Client: A tyrosine stands out among the acidic residues in the tail of my target, the bacterial ECF RNA polymerase sigma factor SigW. What does the surrounding site want from a binder?

The target is: MTAEESDRALFSALVDEHQSYLYSFVLGMVGNRDDAEDITAKAFLKAYLAFKSFKRNCSFKTWVTTVAINLVKNHRRDKHPASSIEAESEQIGFEPMDVSISPEDTTMRCENTNAIKHAISQLPINYRTFIVLKYLQDLSYEEIADTTGVPVTTVRNRIHQGKEILKELFKKNGVSAPTEDGYEIV

My starting 93-residue minibinder is: DDDDDDDEDLREFRRYMRKFRRLHRALKEEEAESGGGSDEDVEAIRRRARGRRKFFKGFVKFLRKILKKKKLSDEVRDRLKYIIAYLAIQFDL

Computed backbone of the complex, before any changes:
Amino acid sequence: MTAEESDRALFSALVDEHQSYLYSFVLGMVGNRDDAEDITAKAFLKAYLAFKSFKRNCSFKTWVTTVAINLVKNHRRDKHPASSIEAESEQIGFEPMDVSISPEDTTMRCENTNAIKHAISQLPINYRTFIVLKYLQDLSYEEIADTTGVPVTTVRNRIHQGKEILKELFKKNGVSAPTEDGYEIV
Amino acid sequence: DDDDDDDEDLREFRRYMRKFRRLHRALKEEEAESGGGSDEDVEAIRRRARGRRKFFKGFVKFLRKILKKKKLSDEVRDRLKYIIAYLAIQFDL
């Protein structure tokens, strides 16, 4: 068995171990399934190409999460040259939000869920990362610290500030509560 | 954990939603009356706040129970995650 075959087998095992986590994380960051699939695939491809250089001074999870964060940053930059990343980043994908374009036959009020997703995607990335890990991945502060490589005190501060920004975004964007009688959970 | 309880879970969800809508209306009324029109004492205000927080904690706990069910579609699971996140953030849970 060659050294190259061993490296490929090791990397394949690492992808299998982390793929669900990384996809779910990226989905929380961008709020769009097709973009999340693309960015996750690019993150693993980029990690594969650099795998021989991976110094193991952090966990693979931390490393590939960092790669994904940078791809999320560039994803926004490529769609909008950097002038403002706040509210105008904003109309996610610039297409009309039309249920008929998505062939979902939902009786649920997708508009409210999409408004929550939109608000999260409006967060600056340094806060969004921590909000997504805390509230969409349900990680503890310690797990987030391990995943992001920052001290727990930084995690707490980023989550606190991110929540305060999000409460204002919820208010500004008209996200009040799940409000309509049409919610069916089955 | 019996799947025959799906009708009971739906009934419980609807009970939570009805109470939530009442609380939402009450919160909107409090915002509209801001300060000047209320003679309520501080302890009554605190009691209502404690009751709201207790309700939202129970609601989130219930939604997390539902989220663990194996039969949820990816779409419903996604909606539940975002509802739970919204409630936890908005009401400091």

Consultant: That is target Y183. The binder's first helix lies along that tail, while its third meets a hydrophobic patch including target I116, Y135 and F170. However plausible they sound, all structures and binding effects here are computed, not measured.

Client: Binder Y82 rests against target T113, I116, K117, I120 and L136, while A85 grazes Y135 and L136. What is the expected affinity change for Y82W/A85F?

Consultant: A decrease. W82 keeps the tyrosine's partners and F85 reaches across the patch, but binder I83 loses target Y183. Two enlarged side chains may crowd the helix out of its fit.

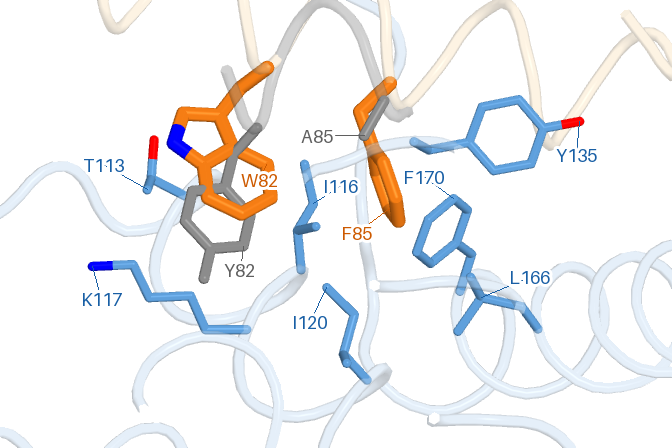
Y82W/A85F beside target I116, I120, Y135 and F170, with old side chains gray, new ones orange and target residues blue. Only one of the repeated predictions is pictured each time, with dashes for its possible hydrogen bonds; the text goes by what most predictions agree on, which may be fewer bonds.

Client: Binder R21 skims target T179 and E180, and R64 forms a salt bridge with target D138. Is binding gained or reduced with R21A/R64K/Y82I?

Consultant: Neither; predicted binding is about unchanged. K64 keeps the bridge, and I82 holds the tyrosine's contacts except I120, suggesting that a ring is optional there.

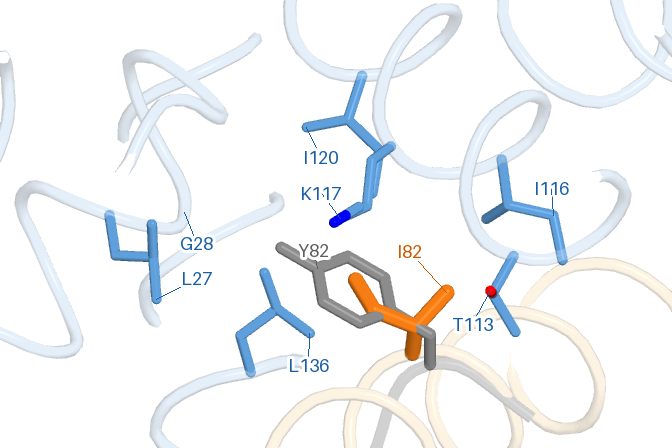
Y82I among target T113, I116, K117, I120 and L136.

Client: Binder F20 lies on target A177 and P178, and R79 brushes T106, C110 and T113. If we make F20L/R21Q/R79Q, do we lose affinity?

Consultant: No, predicted affinity is kept. The binder shifts, with L20 on target P178 and T179 and Q79 on T113. These contacts may offset binder F13 leaving the tail.

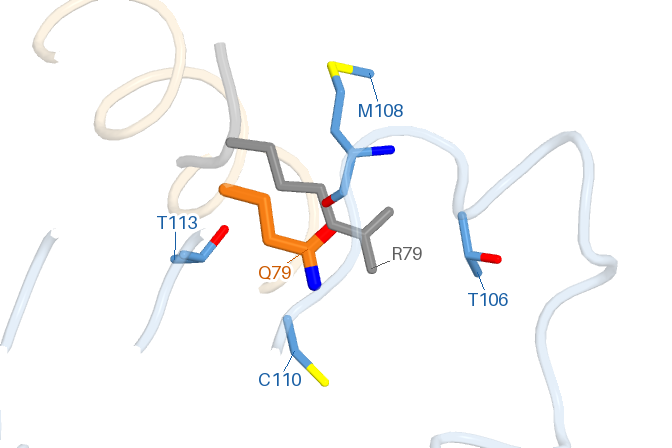
R79Q near target T106, M108, C110 and T113.

Client: F20L/R64K/Y82I alters those same contacts with the target's tail, D138 and hydrophobic patch. Would it be preferred over the parent sequence?

Consultant: No; neither is predicted to bind better. The pose moves and L20 finds target Y183, while K64 and I82 retain most of the old contacts. Aliphatic replacements seem adequate for both rings.

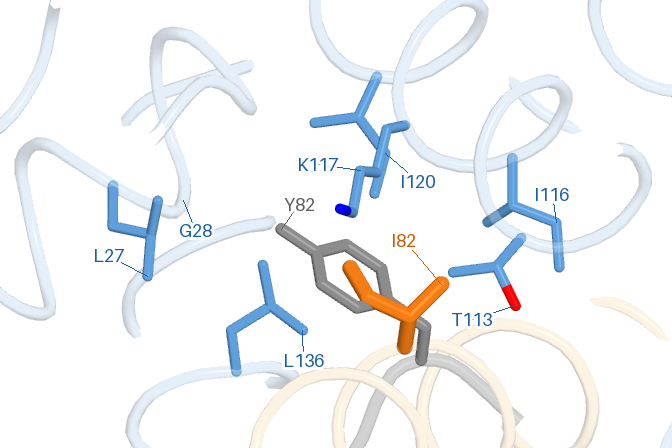
Y82I beside target T113, I116, K117 and L136.

Client: Binder A85 sits at the fringe of target Y135 and L136, and Q90 just reaches K167 and F170. What affinity change is expected for A85L/Q90D?

Consultant: None to speak of. L85 meets target I120, Y135, L166 and F170, but binder Y82 loses I120 and Y86 loses I116. The leucine may simply trade packing with its neighbors.

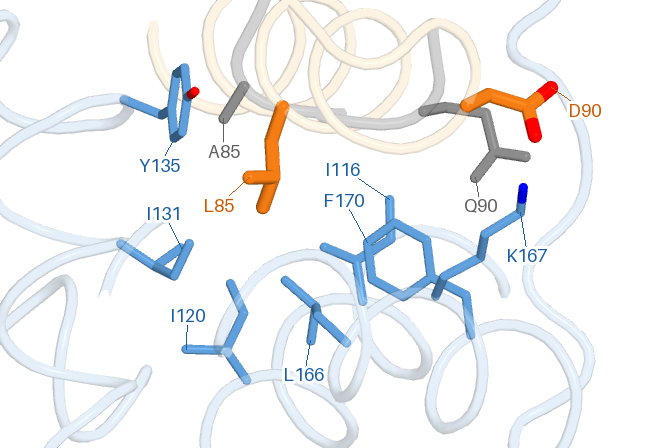
A85L/Q90D with target I120, Y135, L166, K167 and F170.

Client: Binder D78 pairs with target K117, Y86 covers I116, F170 and V175, and I89 nestles among Y135, K163, L166 and F170. Is binding gained or reduced with D78Q/Y86N/I89L?

Consultant: Greatly reduced, in the prediction. L89 keeps its partners, but the pose shifts, Q78 lacks the salt bridge, and N86 leaves F170 and V175. Its new hydrogen bond to the target S176 backbone probably cannot repay the lost packing, though no substitution is isolated.

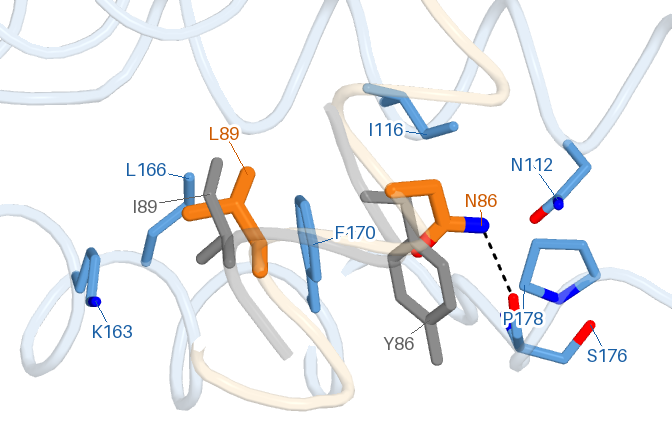
Y86N/I89L near target I116, L166, F170, S176 and P178.

Client: R21V/A85L/I89F changes two lightly engaged binder residues and that nestled isoleucine. Do we lose affinity?

Consultant: Yes, predicted affinity falls sharply. F89 loses target Y135 and meets K167, which loses its bridge to binder D92, and V21 has no lasting contact. Since A85L is tolerated in another mutant, I suspect the ring fits poorly, at least beside L85.

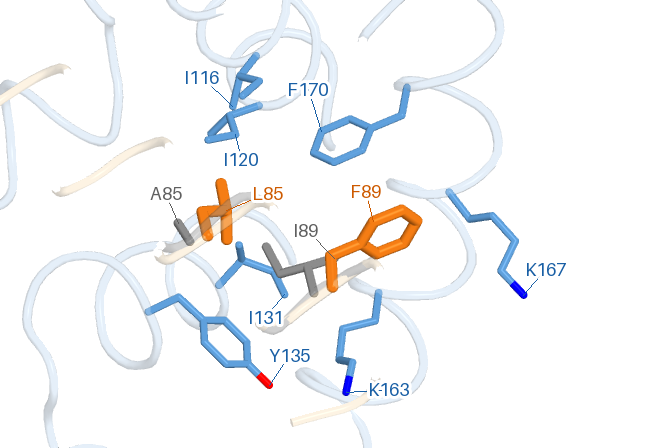
A85L/I89F among target I120, Y135, K163, K167 and F170.

Client: Binder R79 and Q90 make only glancing contacts, near target T113 and F170 respectively. Would R79I/Q90D be preferred for engaging the target?

Consultant: No, the parent sequence is predicted to bind better. I79 meets target R109, and D90 lies against F170. A carboxylate against a nonpolar ring may be costly, but Q90D is tolerated alongside A85L, so the cause is unclear.

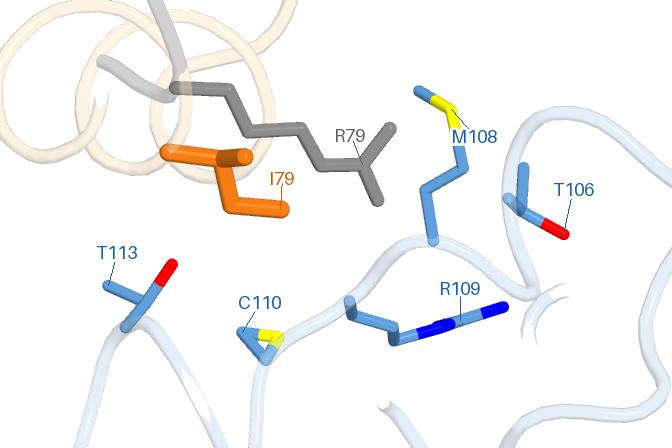
R79I near target T106, R109, C110 and T113.

Client: Binder D92 bridges to target K163 and K167, though it sits near E164. What is the expected affinity change if it is replaced along with the loosely engaged R79, in R79E/D92Y?

Consultant: A decrease. E79 gains a salt bridge to target R109 and Y92 hydrogen-bonds to K167, but the charge pairing with both lysines is gone. That pairing may be worth more.

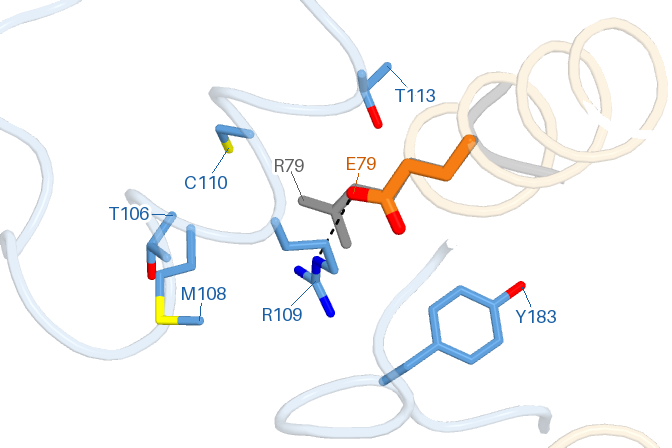
R79E beside target R109, T113 and Y183.

Client: Binder I66 touches target I185, and E75 hardly reaches C110. Is binding gained or reduced with I66L/E75D?

Consultant: Gained, by prediction, so this mutant becomes the parent sequence. L66 stays on I185, D75 has no stable partner, and binder M17 and V76 now meet target Y183. The benefit may come indirectly, from a better-seated tail.

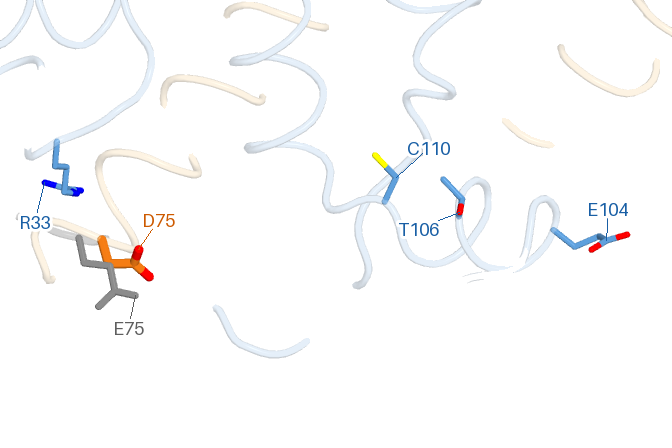
E75D with target R33, E104, T106 and C110.

Client: Now binder K70 grazes target I185, A88 lies on Y135, and R79 contacts T113, Y183 and the G182 backbone. If we make K70Y/R79S/A88R, do we lose affinity?

Consultant: No, we gain predicted affinity, and all three join the parent sequence. Y70 covers target I185 and V186, while S79 touches R109 and hydrogen-bonds to Y183. R88 keeps Y135 and bridges to D138, despite the positive K134 nearby. Packing, hydrogen bonding and charge pairing could each contribute.

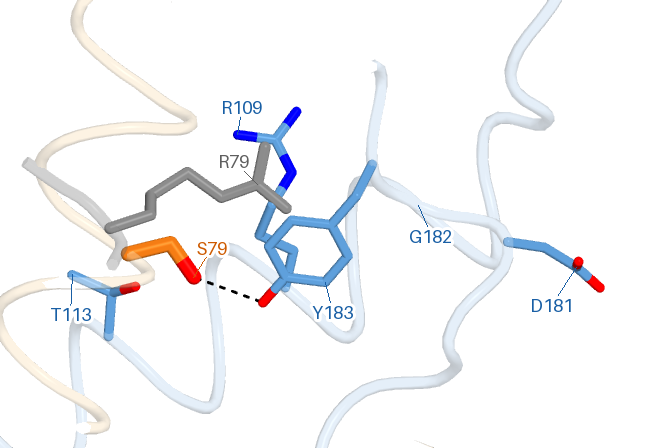
R79S among target R109, T113, G182 and Y183.

Client: Binder F13 holds target Y183 and I185, while Y82 and Y86 cover the patch around I116. Would F13E/Y82A/Y86M be preferred over this new parent sequence?

Consultant: No, the parent is predicted to bind far better. M86 keeps its partners, but E13 lets go of the tail, A82 scarcely reaches the patch, and the binder shifts. Stripping hydrophobic surface from two regions at once is the likely cost.

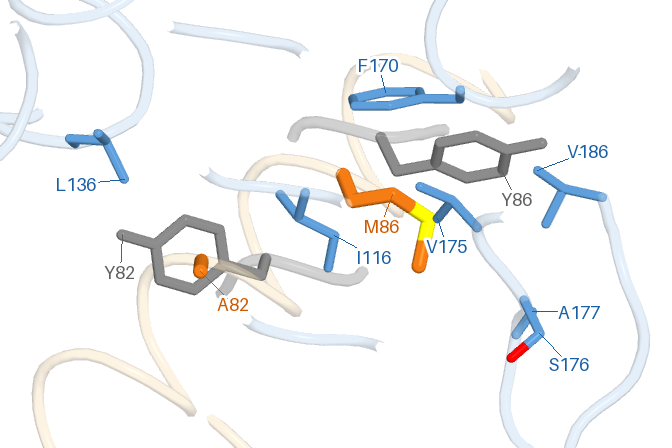
Y82A/Y86M near target I116, L136, F170 and V175.

Client: Binder E31 skims target K171, R64 pairs with D138, and I89 sits against L166 and F170. What affinity change is expected for E31I/R64H/I89K?

Consultant: A large decrease. No reliable bound arrangement emerges, so new contacts can't be read. A charge in I89's largely hydrophobic niche is a plausible cause, and removing R64 may add to it.

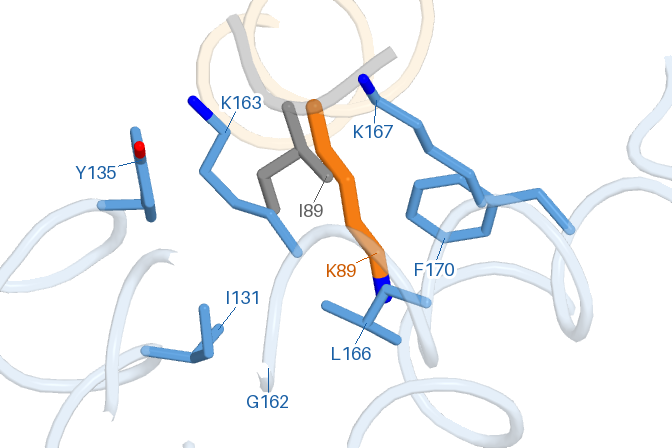
I89K, with the mutant overlaid on the parent's pose, among target Y135, K163, L166 and F170.

Client: Binder H24 hydrogen-bonds to the target V175 backbone, I83 rests on P178, and Q90 brushes K167 and F170. Is binding gained or reduced with H24A/I83L/Q90R?

Consultant: Neither, as modelled. All three new side chains touch only lightly. Fresh hydrogen bonds, from binder R21 to the target P178 backbone and between the binder D75 backbone and target R109, may compensate.

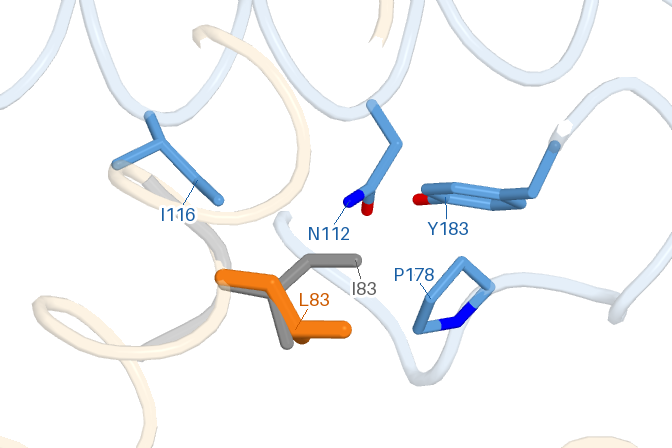
I83L beside target N112, I116, P178 and Y183.

Client: Binder L72 leans on target I185, and D74 just reaches R33. If we make L72V/D74N, do we lose affinity?

Consultant: No, it is expected to hold. V72 still offers I185 a hydrophobic surface, and N74 stays peripheral, where the charge seems to matter little.

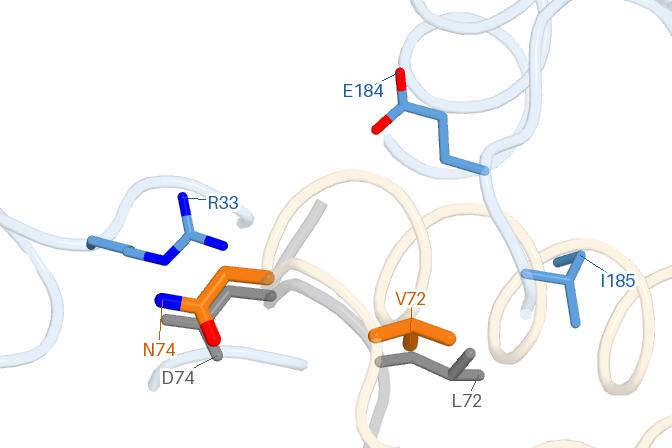
L72V/D74N with target R33, E184 and I185.

Client: Binder H24 has that bond to target V175, while K81 has no regular partner. Would H24S/K81R be preferred over the parent sequence?

Consultant: No; neither has a predicted edge. S24 only grazes target A177, and R81 bonds to the L136 backbone. One hydrogen bond may replace another, or both may count for little.

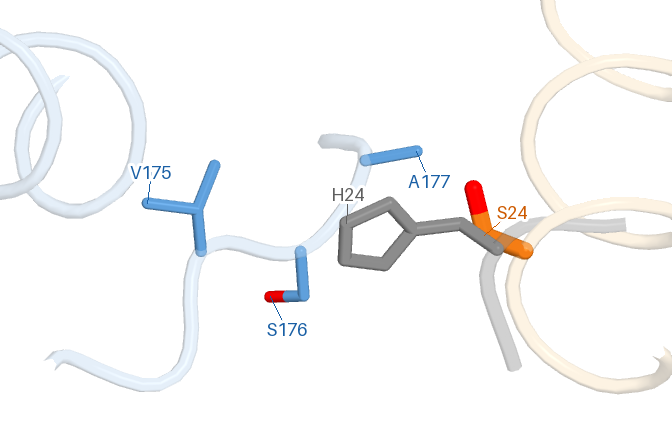
H24S near target V175, S176 and A177.

Client: Binder F13 spans target Y183 and I185, whereas V42 makes no sustained contact. What is the expected affinity change for F13L/V42K?

Consultant: Essentially none. L13 keeps Y183 and K42 stays unengaged, although binder R18 loses its bridge to target E180. A smaller hydrophobic side chain apparently suffices at 13.

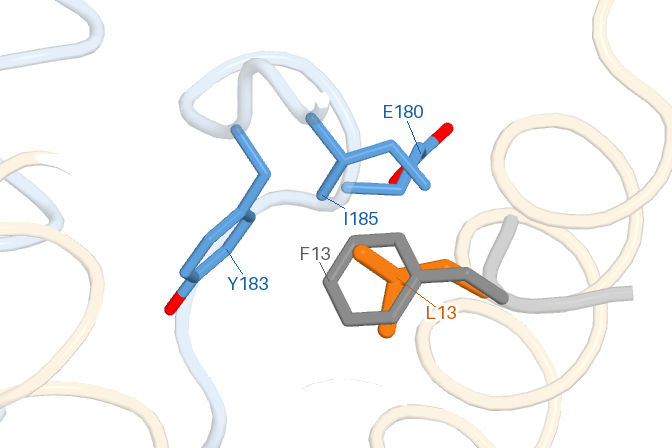
F13L beside target E180, Y183 and I185.

Client: In this parent, binder R21 lies along target A177 and T179 and pairs with E180, and Y86 covers I116, F170 and V175. Is binding gained or reduced with R21K/Y86L?

Consultant: Reduced, the prediction says. L86 keeps the same neighbors, but K21 moves to the target Y183 backbone, and binder L10 and F13 lose I185. A looser tail or thinner coverage of the patch could be responsible.

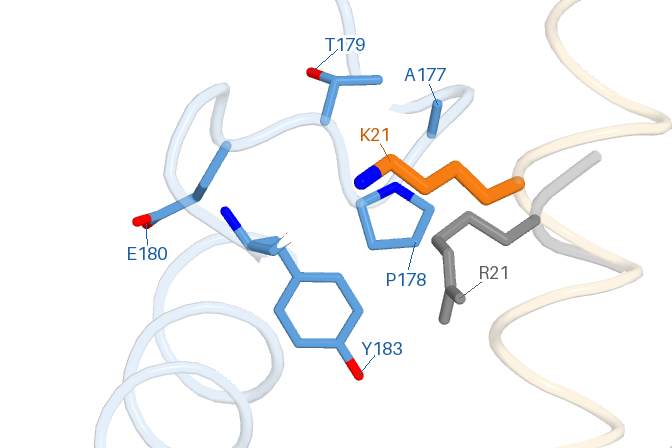
R21K among target A177, T179, E180 and Y183.

Client: Which design comes out best overall?

Consultant: The one carrying I66L/K70Y/E75D/R79S/A88R. It has a confidently modelled interface and is predicted to bind better than the start.

Its sequence is: DDDDDDDEDLREFRRYMRKFRRLHRALKEEEAESGGGSDEDVEAIRRRARGRRKFFKGFVKFLRKLLKKYKLSDDVRDSLKYIIAYLRIQFDL

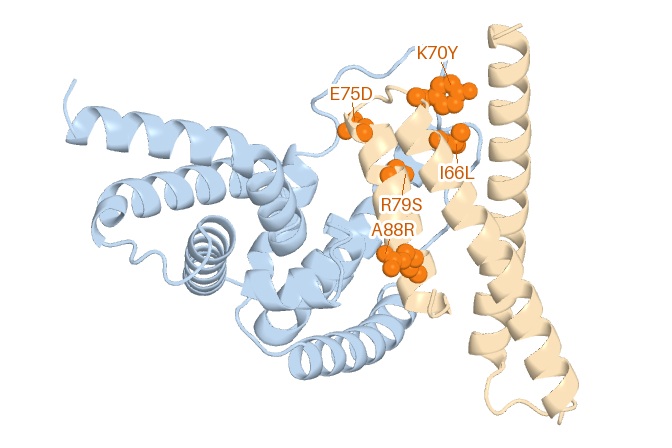
The whole final complex, with the target pale blue, the binder pale orange and side chains that differ from the start as orange spheres.

Client: So what does this target want from a binder?

Consultant: On the target's helical patch, the predictions favor fitted hydrophobic side chains: tyrosine or isoleucine at binder position 82, tyrosine at 86 and isoleucine at 89. Around target Y183 and I185, they favor a hydrophobic cradle of binder F13 or L13, M17, L66, Y70 and L72 or V72, with a small hydrogen-bonding serine at 79. At the edges they favor complementary charges: binder R64 and R88 for target D138, R21 for E180, and D92 for K163 and K167.

They disfavor enlarging binder 82 and 85 together, a ring or charge at 89, stripping hydrophobic bulk from 13, 82 and 86, and giving up the acid at 92. These substitutions all come in combinations, so each single-position preference remains an inference.